The target is a DUF982 domain-containing protein from the Rhizobium/Agrobacterium group.

Target sequence: MSKSWKNPVLISIGEPPVETVIDSVQAASWAMIEDWPLDEGPALDKALHACTGVIEGKRKSEDARAAFVAAAEEAGILVRA

Starting binder sequence: QETAVERRERLMAKLMLLLFRQELSDFLERVAAEEAEEAEGAAEALEELEALIEYMMFRIERMIRRMREMRRRQREARRRRLRRRRRR

Predicted starting complex, target first:
């Protein structure tokens, strides 16, 4: 089971772009899978690995949050961390 | 050697499978926690399972389309580079 992050992340995604609250590893994972504007990138790779690690029980949820924020910055879609 | 796009595809696929596994596990825990001794409860659980399967199939289709789009963009970028070289 996943836990909600204490501090949600706000990003702008979709067509048309909509400000979307991302409050969990699951929500972050789906955003990167389905709605990400970049096809690839090093921060995106790290965020995908971090989310995978959390779901596998090998990493802390807050590590995935930090990696996700970096990926959103890389993609130019970060509204508020 | 794996390209960046191929790596992204592999990571996306693995993550999606883990997400589905977690959703199935959560569903099974809920069913087990409920006293599903009644026929109505069993029918309701079946309907929820069918909806979950349809949801999973929809997301798989979306991912396949996104992967095709990523590969198409990669091909277009390669063609643009080749055209620029030939003009030189």
């Amino acid at each position: 089971m996943s836990k909600s992050w204490k501090n949600p992340v706000l990003i702008s995604i979709g067509e048309p772009p909509v400000e979307t609250v991302i409050d969990s590893v699951q929500a972050a994972s789906w955003a990167m899978i389905e709605d990400w504007p970049l096809d690839e990138g090093p921060a995106l790779d790290k965020a995908l690995h971090a989310c995978t690690g959390v779901i596998e029980g090998k990493r802390k949820s807050e590590d995935a949050r930090a990696a996700f924020v970096a990926a959103a910055e890389e993609a130019g879609i970060l509204v508020r961390a | 050697q794996e390209t960046a796009v191929e790596r992204r595809e592999r990571l996306m696929a693995k993550l999606m499978l883990l997400l589905f596994r977690q959703e199935l596990s959560d569903f099974l825990e809920r069913v087990a926690a409920e006293e599903a001794e009644e026929a109505e409860g069993a029918a309701e659980a079946l309907e929820e399972l069918e909806a979950l399967i349809e949801y999973m199939m929809f997301r798989i289709e979306r991912m396949i389309r996104r992967m095709r789009e990523m590969r198409r963009r990669q091909r277009e970028a390669r063609r643009r580079r080749l055209r620029r070289r030939r003009r030189r």

All structures and effects described here came from computational prediction, and none was confirmed by experiment.

## Variant 1: positions 59 and 73

The first edits, R59->W and R73->N, lay in the binder's second helix. R59 had rested against the target's W30 and formed a salt bridge with its E34, while R73 had paired with its D39. The edits were predicted to destabilize the complex severely, and no reliable pose emerged. Losing positive charge opposite these acidic residues was a plausible cause.

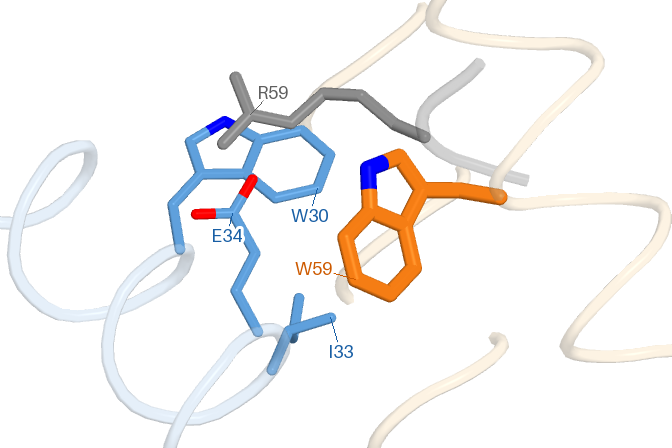
R59->W is shown near the target's W30, I33 and E34, with the old side chain gray, the new one orange and target residues blue. Dashes in these pictures mark polar contacts in a single prediction; the discussion ignores those that don't recur across predictions.

## Variant 2: positions 59 and 62

R59->V was combined with R62->I, replacing an arginine that had formed salt bridges with the target's E34 and D35. Predicted affinity was far lower than for the start, with no dependable binding mode. Neither hydrocarbon side chain can pair with a carboxylate, which may have left E34 poorly compensated.

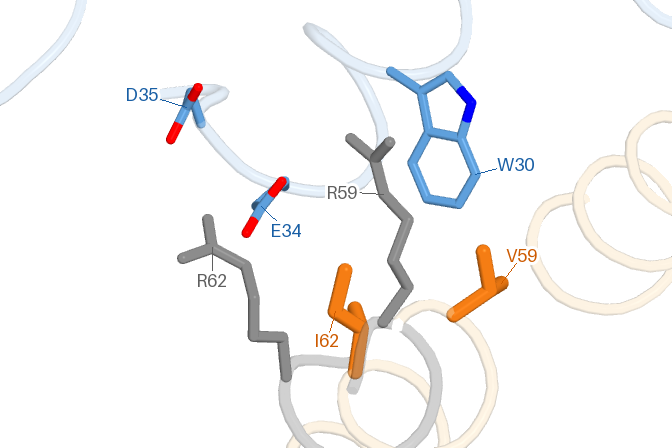
R59->V and R62->I are shown with the target's W30, E34 and D35.

## Variant 3: positions 11 and 59

R59->W returned alongside L11->D, in the binder's first helix, where L11 had lain against the target's D45, L48 and H49. This pair was computed to be highly unfavorable, and the binder could not be placed with confidence. An aspartate might repel D45, although the tryptophan could also have been responsible.

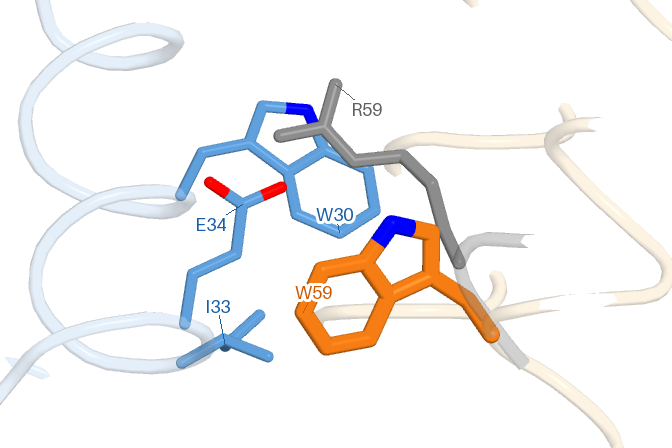
R59->W is shown beside the target's W30, I33 and E34.

## Variant 4: positions 16 and 66

The edits were M16->I and R66->Y. M16 had touched the target's W30 and I33, and R66 had hydrogen-bonded to the backbone of its E34 and W36. Together they were predicted to diminish binding greatly, leaving the pose uncertain. A rigid tyrosine may have struggled to reach backbone oxygens accessible to a flexible arginine.

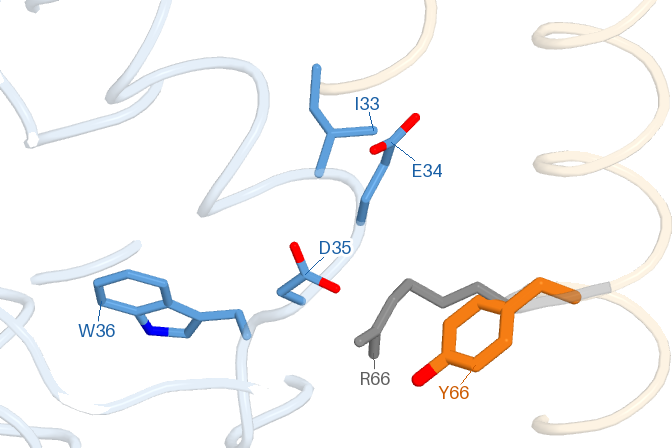
R66->Y is shown with the target's I33, E34, D35 and W36.

## Variant 5: positions 19 and 23

L19->A shortened a side chain nestled among the target's Q26, S29, W30 and I55, while E23->S replaced one that only grazed its W30. Predicted affinity was much lower, and no convincing pose was found. Lost hydrophobic packing at position 19 seemed the likelier cause, though neither edit was tested alone.

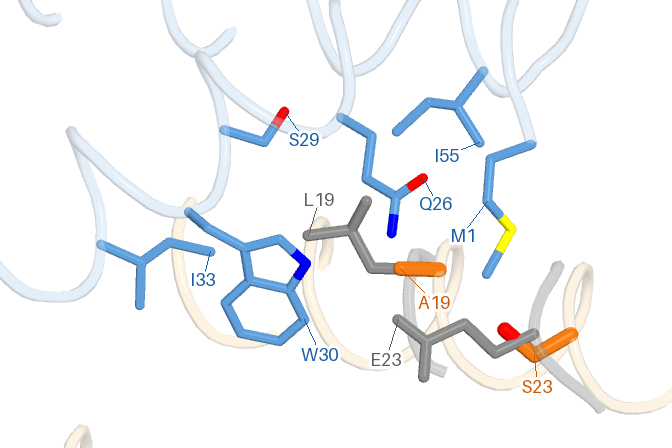
L19->A and E23->S are shown near the target's Q26, S29, W30 and I55.

## Variant 6: positions 15 and 59

L15->M came with R59->N. L15 had sat among the target's S29, I33, C51 and T52, and R59 against its W30 and E34. The combination was predicted to destabilize the complex greatly. Without a trustworthy pose, a poorer methionine fit could not be distinguished from asparagine's shorter reach.

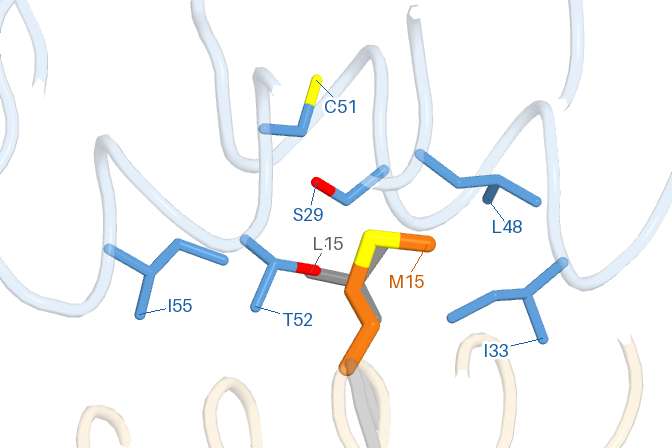
L15->M is shown among the target's S29, I33, C51 and T52.

## Variant 7: positions 41 and 59

G41->T altered a binder loop residue with no consistent target contact, and R59->H again replaced the arginine beside the target's W30 and E34. The pair was computed to be unfavorable, so the start remained the running best. H59 touched both target residues and hydrogen-bonded to E34, while T41 stayed clear of the interface. The cost could have come from the lost salt bridge or from restricting a flexible loop.

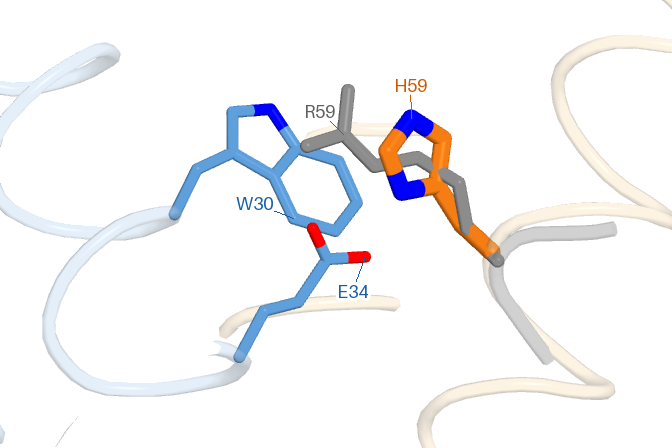
R59->H is shown with the target's W30 and E34.

## Variant 8: positions 11 and 59

L11->Q and R59->E replaced the leucine beside the target's D45, L48 and H49 and the arginine paired with its E34. They were predicted to diminish binding sharply, and no credible pose resulted. Placing a negative charge opposite E34 probably contributed.

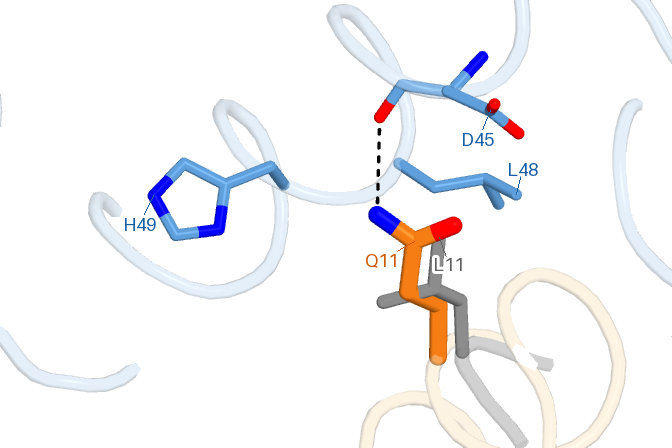
L11->Q is shown near the target's D45, L48 and H49.

## Variant 9: positions 16 and 66

M16->Q put a polar group where methionine had met the target's W30 and I33, and R66->D replaced the arginine bonded to its backbone. Predicted affinity was far lower, with the binder's placement unresolved. Aspartate cannot donate those hydrogen bonds and might be repelled by the acidic surroundings, while glutamine may have suited the hydrophobic patch poorly.

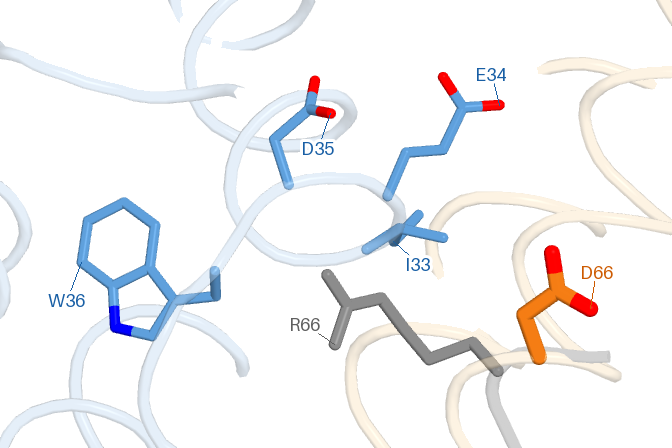
R66->D, laid onto the earlier design's pose, is shown with the target's I33, E34, D35 and W36.

## Variant 10: positions 11 and 23

L11->K and E23->I changed the leucine against the target's D45, L48 and H49 and the glutamate skimming its W30. The edits were predicted to stabilize the complex, and both entered the new running best. K11 retained packing against D45 and L48 and added a salt bridge to D45. I23 made no lasting contact, but the binder's M63 now touched the target's I33. Lysine plausibly suited this site by combining a hydrocarbon stem with a positive tip, though its contribution was not isolated.

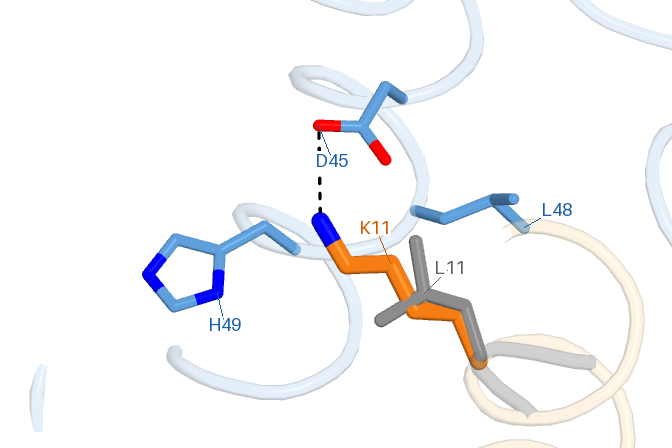
L11->K is shown with the target's D45, L48 and H49.

## Variant 11: positions 8 and 14

Next came R8->M and K14->E. R8 had hydrogen-bonded to the target's backbone at M32, L38 and D39, and K14 had touched its T52 and paired with its E56. Predicted affinity was essentially unchanged, and neither edit was kept. M8 lay against the target's E40, L44 and D45, while E14 lost contact. The binder's M12 reached the target's L48 and R66 bonded to the target's M32 backbone, perhaps offsetting the losses.

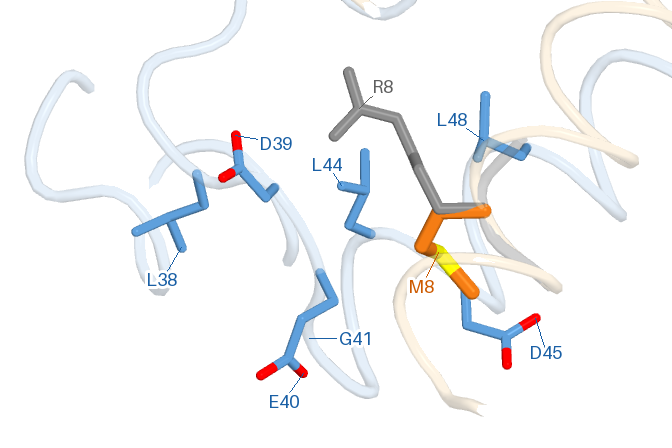
R8->M is shown near the target's L38, D39, E40, L44 and D45.

## Variant 12: positions 8 and 66

R8->M was paired with R66->K, replacing both arginines that bonded to the target's backbone. The combination was computed to be about neutral, leaving the running best in place. M8 and M12 packed as in variant 11, and K66 touched the target's I33 and E34 without the backbone bonds. Those bonds thus appeared dispensable here, possibly because packing increased and position 66 stayed positive.

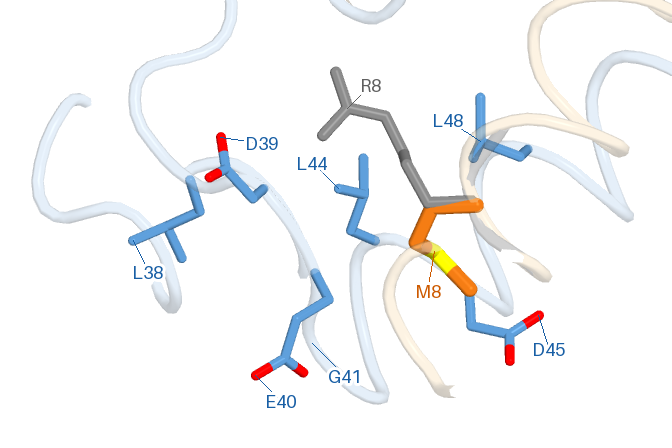
R8->M is shown with the target's E40, L44, D45 and L48.

## Variant 13: positions 18 and 70

L18->N replaced a leucine against the target's T52 and E56, and M70->R a methionine against its D39. Relative to the running best, they were predicted to diminish binding greatly. N18 touched the target's I55 and hydrogen-bonded to its E56. R70 formed a salt bridge with D39, but the binder's R73 lost its own. One bridge may merely have displaced another, yet the contacts did not explain so large a drop.

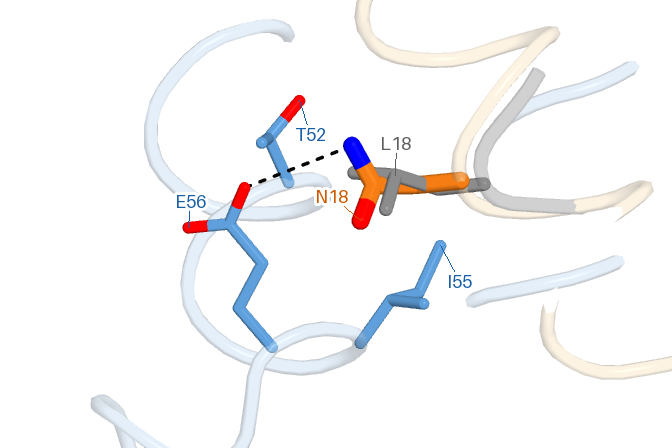
L18->N is shown with the target's T52, I55 and E56.

## Variant 14: positions 11, 12 and 70

This variant combined K11->S, M12->F and M70->H. The old residues had contacted the target's D45 and L48, its I33, and its D39, respectively. The set was computed to be strongly unfavorable. S11 only brushed the target's H49, F12 met L48 instead of I33, and H70 hydrogen-bonded to D39. The binder's A4, R7 and R8 also lost interactions, suggesting that a short serine and a bulky phenylalanine had unsettled the start of the first helix.

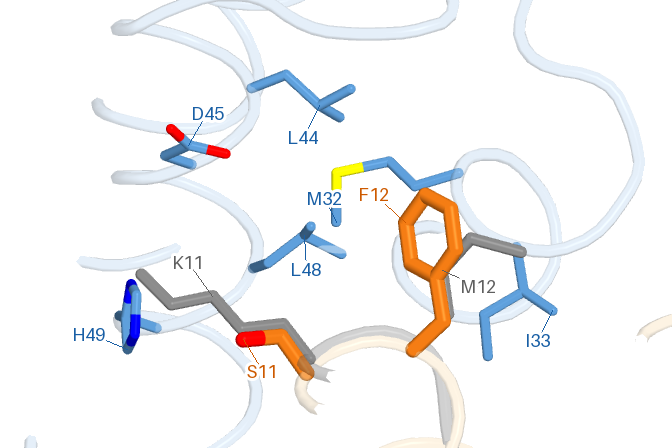
K11->S and M12->F are shown near the target's I33, D45, L48 and H49.

## Variant 15: positions 19 and 59

L19->I was tried with R59->H. The leucine had touched the target's Q26, S29, W30 and I55, and the arginine its W30 and E34. Predicted affinity was higher, and both edits joined the running best. I19 kept all but the S29 contact, and H59 behaved as in variant 7. The binder's Y55 now packed against W30 and hydrogen-bonded to it and Q26, although its Q22 lost a bond to Q26. Recruiting Y55 may explain the gain, and the contrast with variant 7 suggested that histidine's value depended on the accompanying edits.

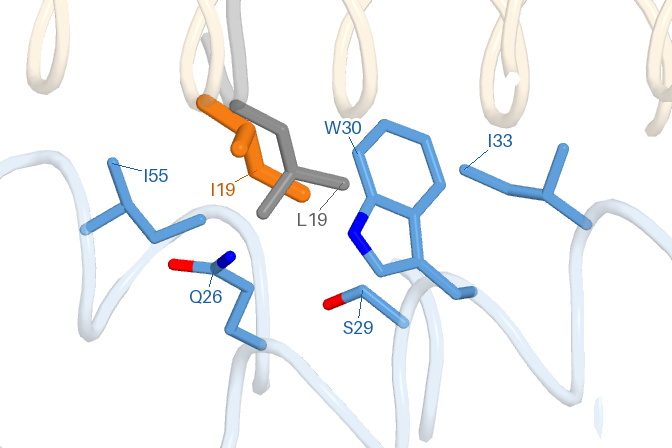
L19->I is shown among the target's Q26, S29, W30, I33 and I55.

## Variant 16: positions 23 and 55

I23->E restored glutamate at a position just touching the target's Q26, while Y55->S removed the ring engaging its Q26 and W30. The pair was predicted to destabilize the complex and was not retained. E23 hydrogen-bonded to Q26, but S55 made no steady contact, and the binder's M63 left the target's I33. The new bond apparently could not make up for these losses.

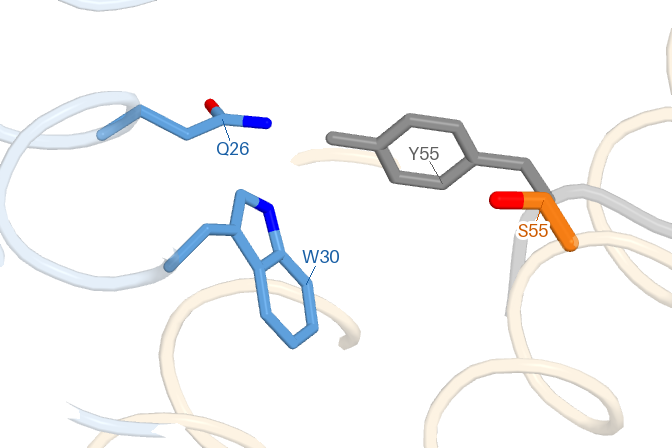
Y55->S is shown with the target's Q26 and W30.

## Variant 17: positions 8, 18 and 40

The edits were R8->Q, L18->A and E40->L. R8 had bonded to the target's backbone and L18 had touched its T52 and E56, whereas the binder's E40 lay in a loop without stable contact. Together they were predicted to boost binding, and all were kept. Q8 touched the target's E40 and hydrogen-bonded to its D45, A18 met its I55, and L40 remained uninvolved. The binder's M12 and L15 both gained contact with the target's L48, while R66 shifted its backbone bonds. Smaller side chains may have let the first helix settle more snugly, though no single edit could be credited.

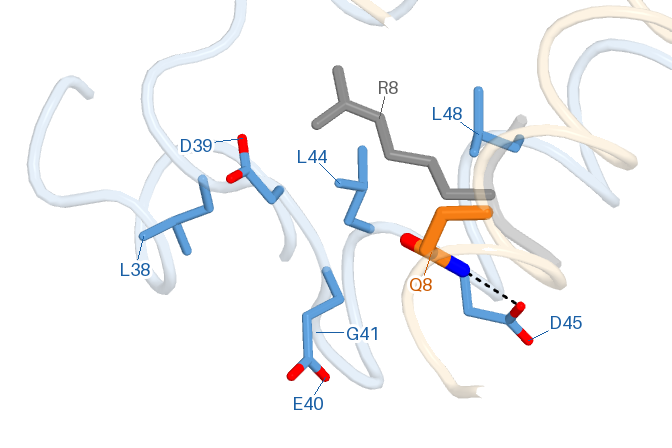
R8->Q is shown near the target's L38, D39, E40, L44 and D45.

## The overall best design

Variant 17 was the overall best, with a confidently modelled interface and far higher predicted affinity than the start. It carried R8->Q, L11->K, L18->A, L19->I, E23->I, E40->L and R59->H.

Final sequence: QETAVERQERKMAKLMLAIFRQILSDFLERVAAEEAEEALGAAEALEELEALIEYMMFHIERMIRRMREMRRRQREARRRRLRRRRRR

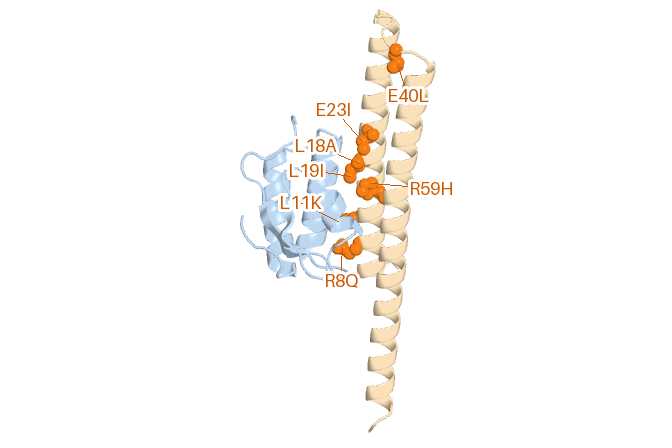
The final complex is shown with the target pale blue, the binder pale orange and side chains differing from the start as orange spheres.

## What this target wants

The predictions favored a hydrophobic face on the binder's first helix, with M12, L15, M16, I19 and F20 covering the target's W30, I33, L48 and I55, and room for a small alanine at position 18. Opposite the target's D45, they favored positive or hydrogen-bonding groups: R7, Q8 and K11. On the second helix, Y55 supplied a polar aromatic ring beside the target's Q26 and W30. Position 59 accommodated arginine or, in some settings, histidine, each able to touch W30 and bond to E34. R62, R66 and R73 provided positive charge along the target's acidic E34 to D39 stretch.

Because edits always came in combination, the cautions are tentative. The predictions argued against acidic residues at binder positions 11, 59 and 66, against stripping positive charge from several second-helix positions at once, and against very small side chains at 11, 19 or 55. New polar contacts, as at positions 18, 23 and 70, did not ensure higher predicted affinity when existing interactions were lost.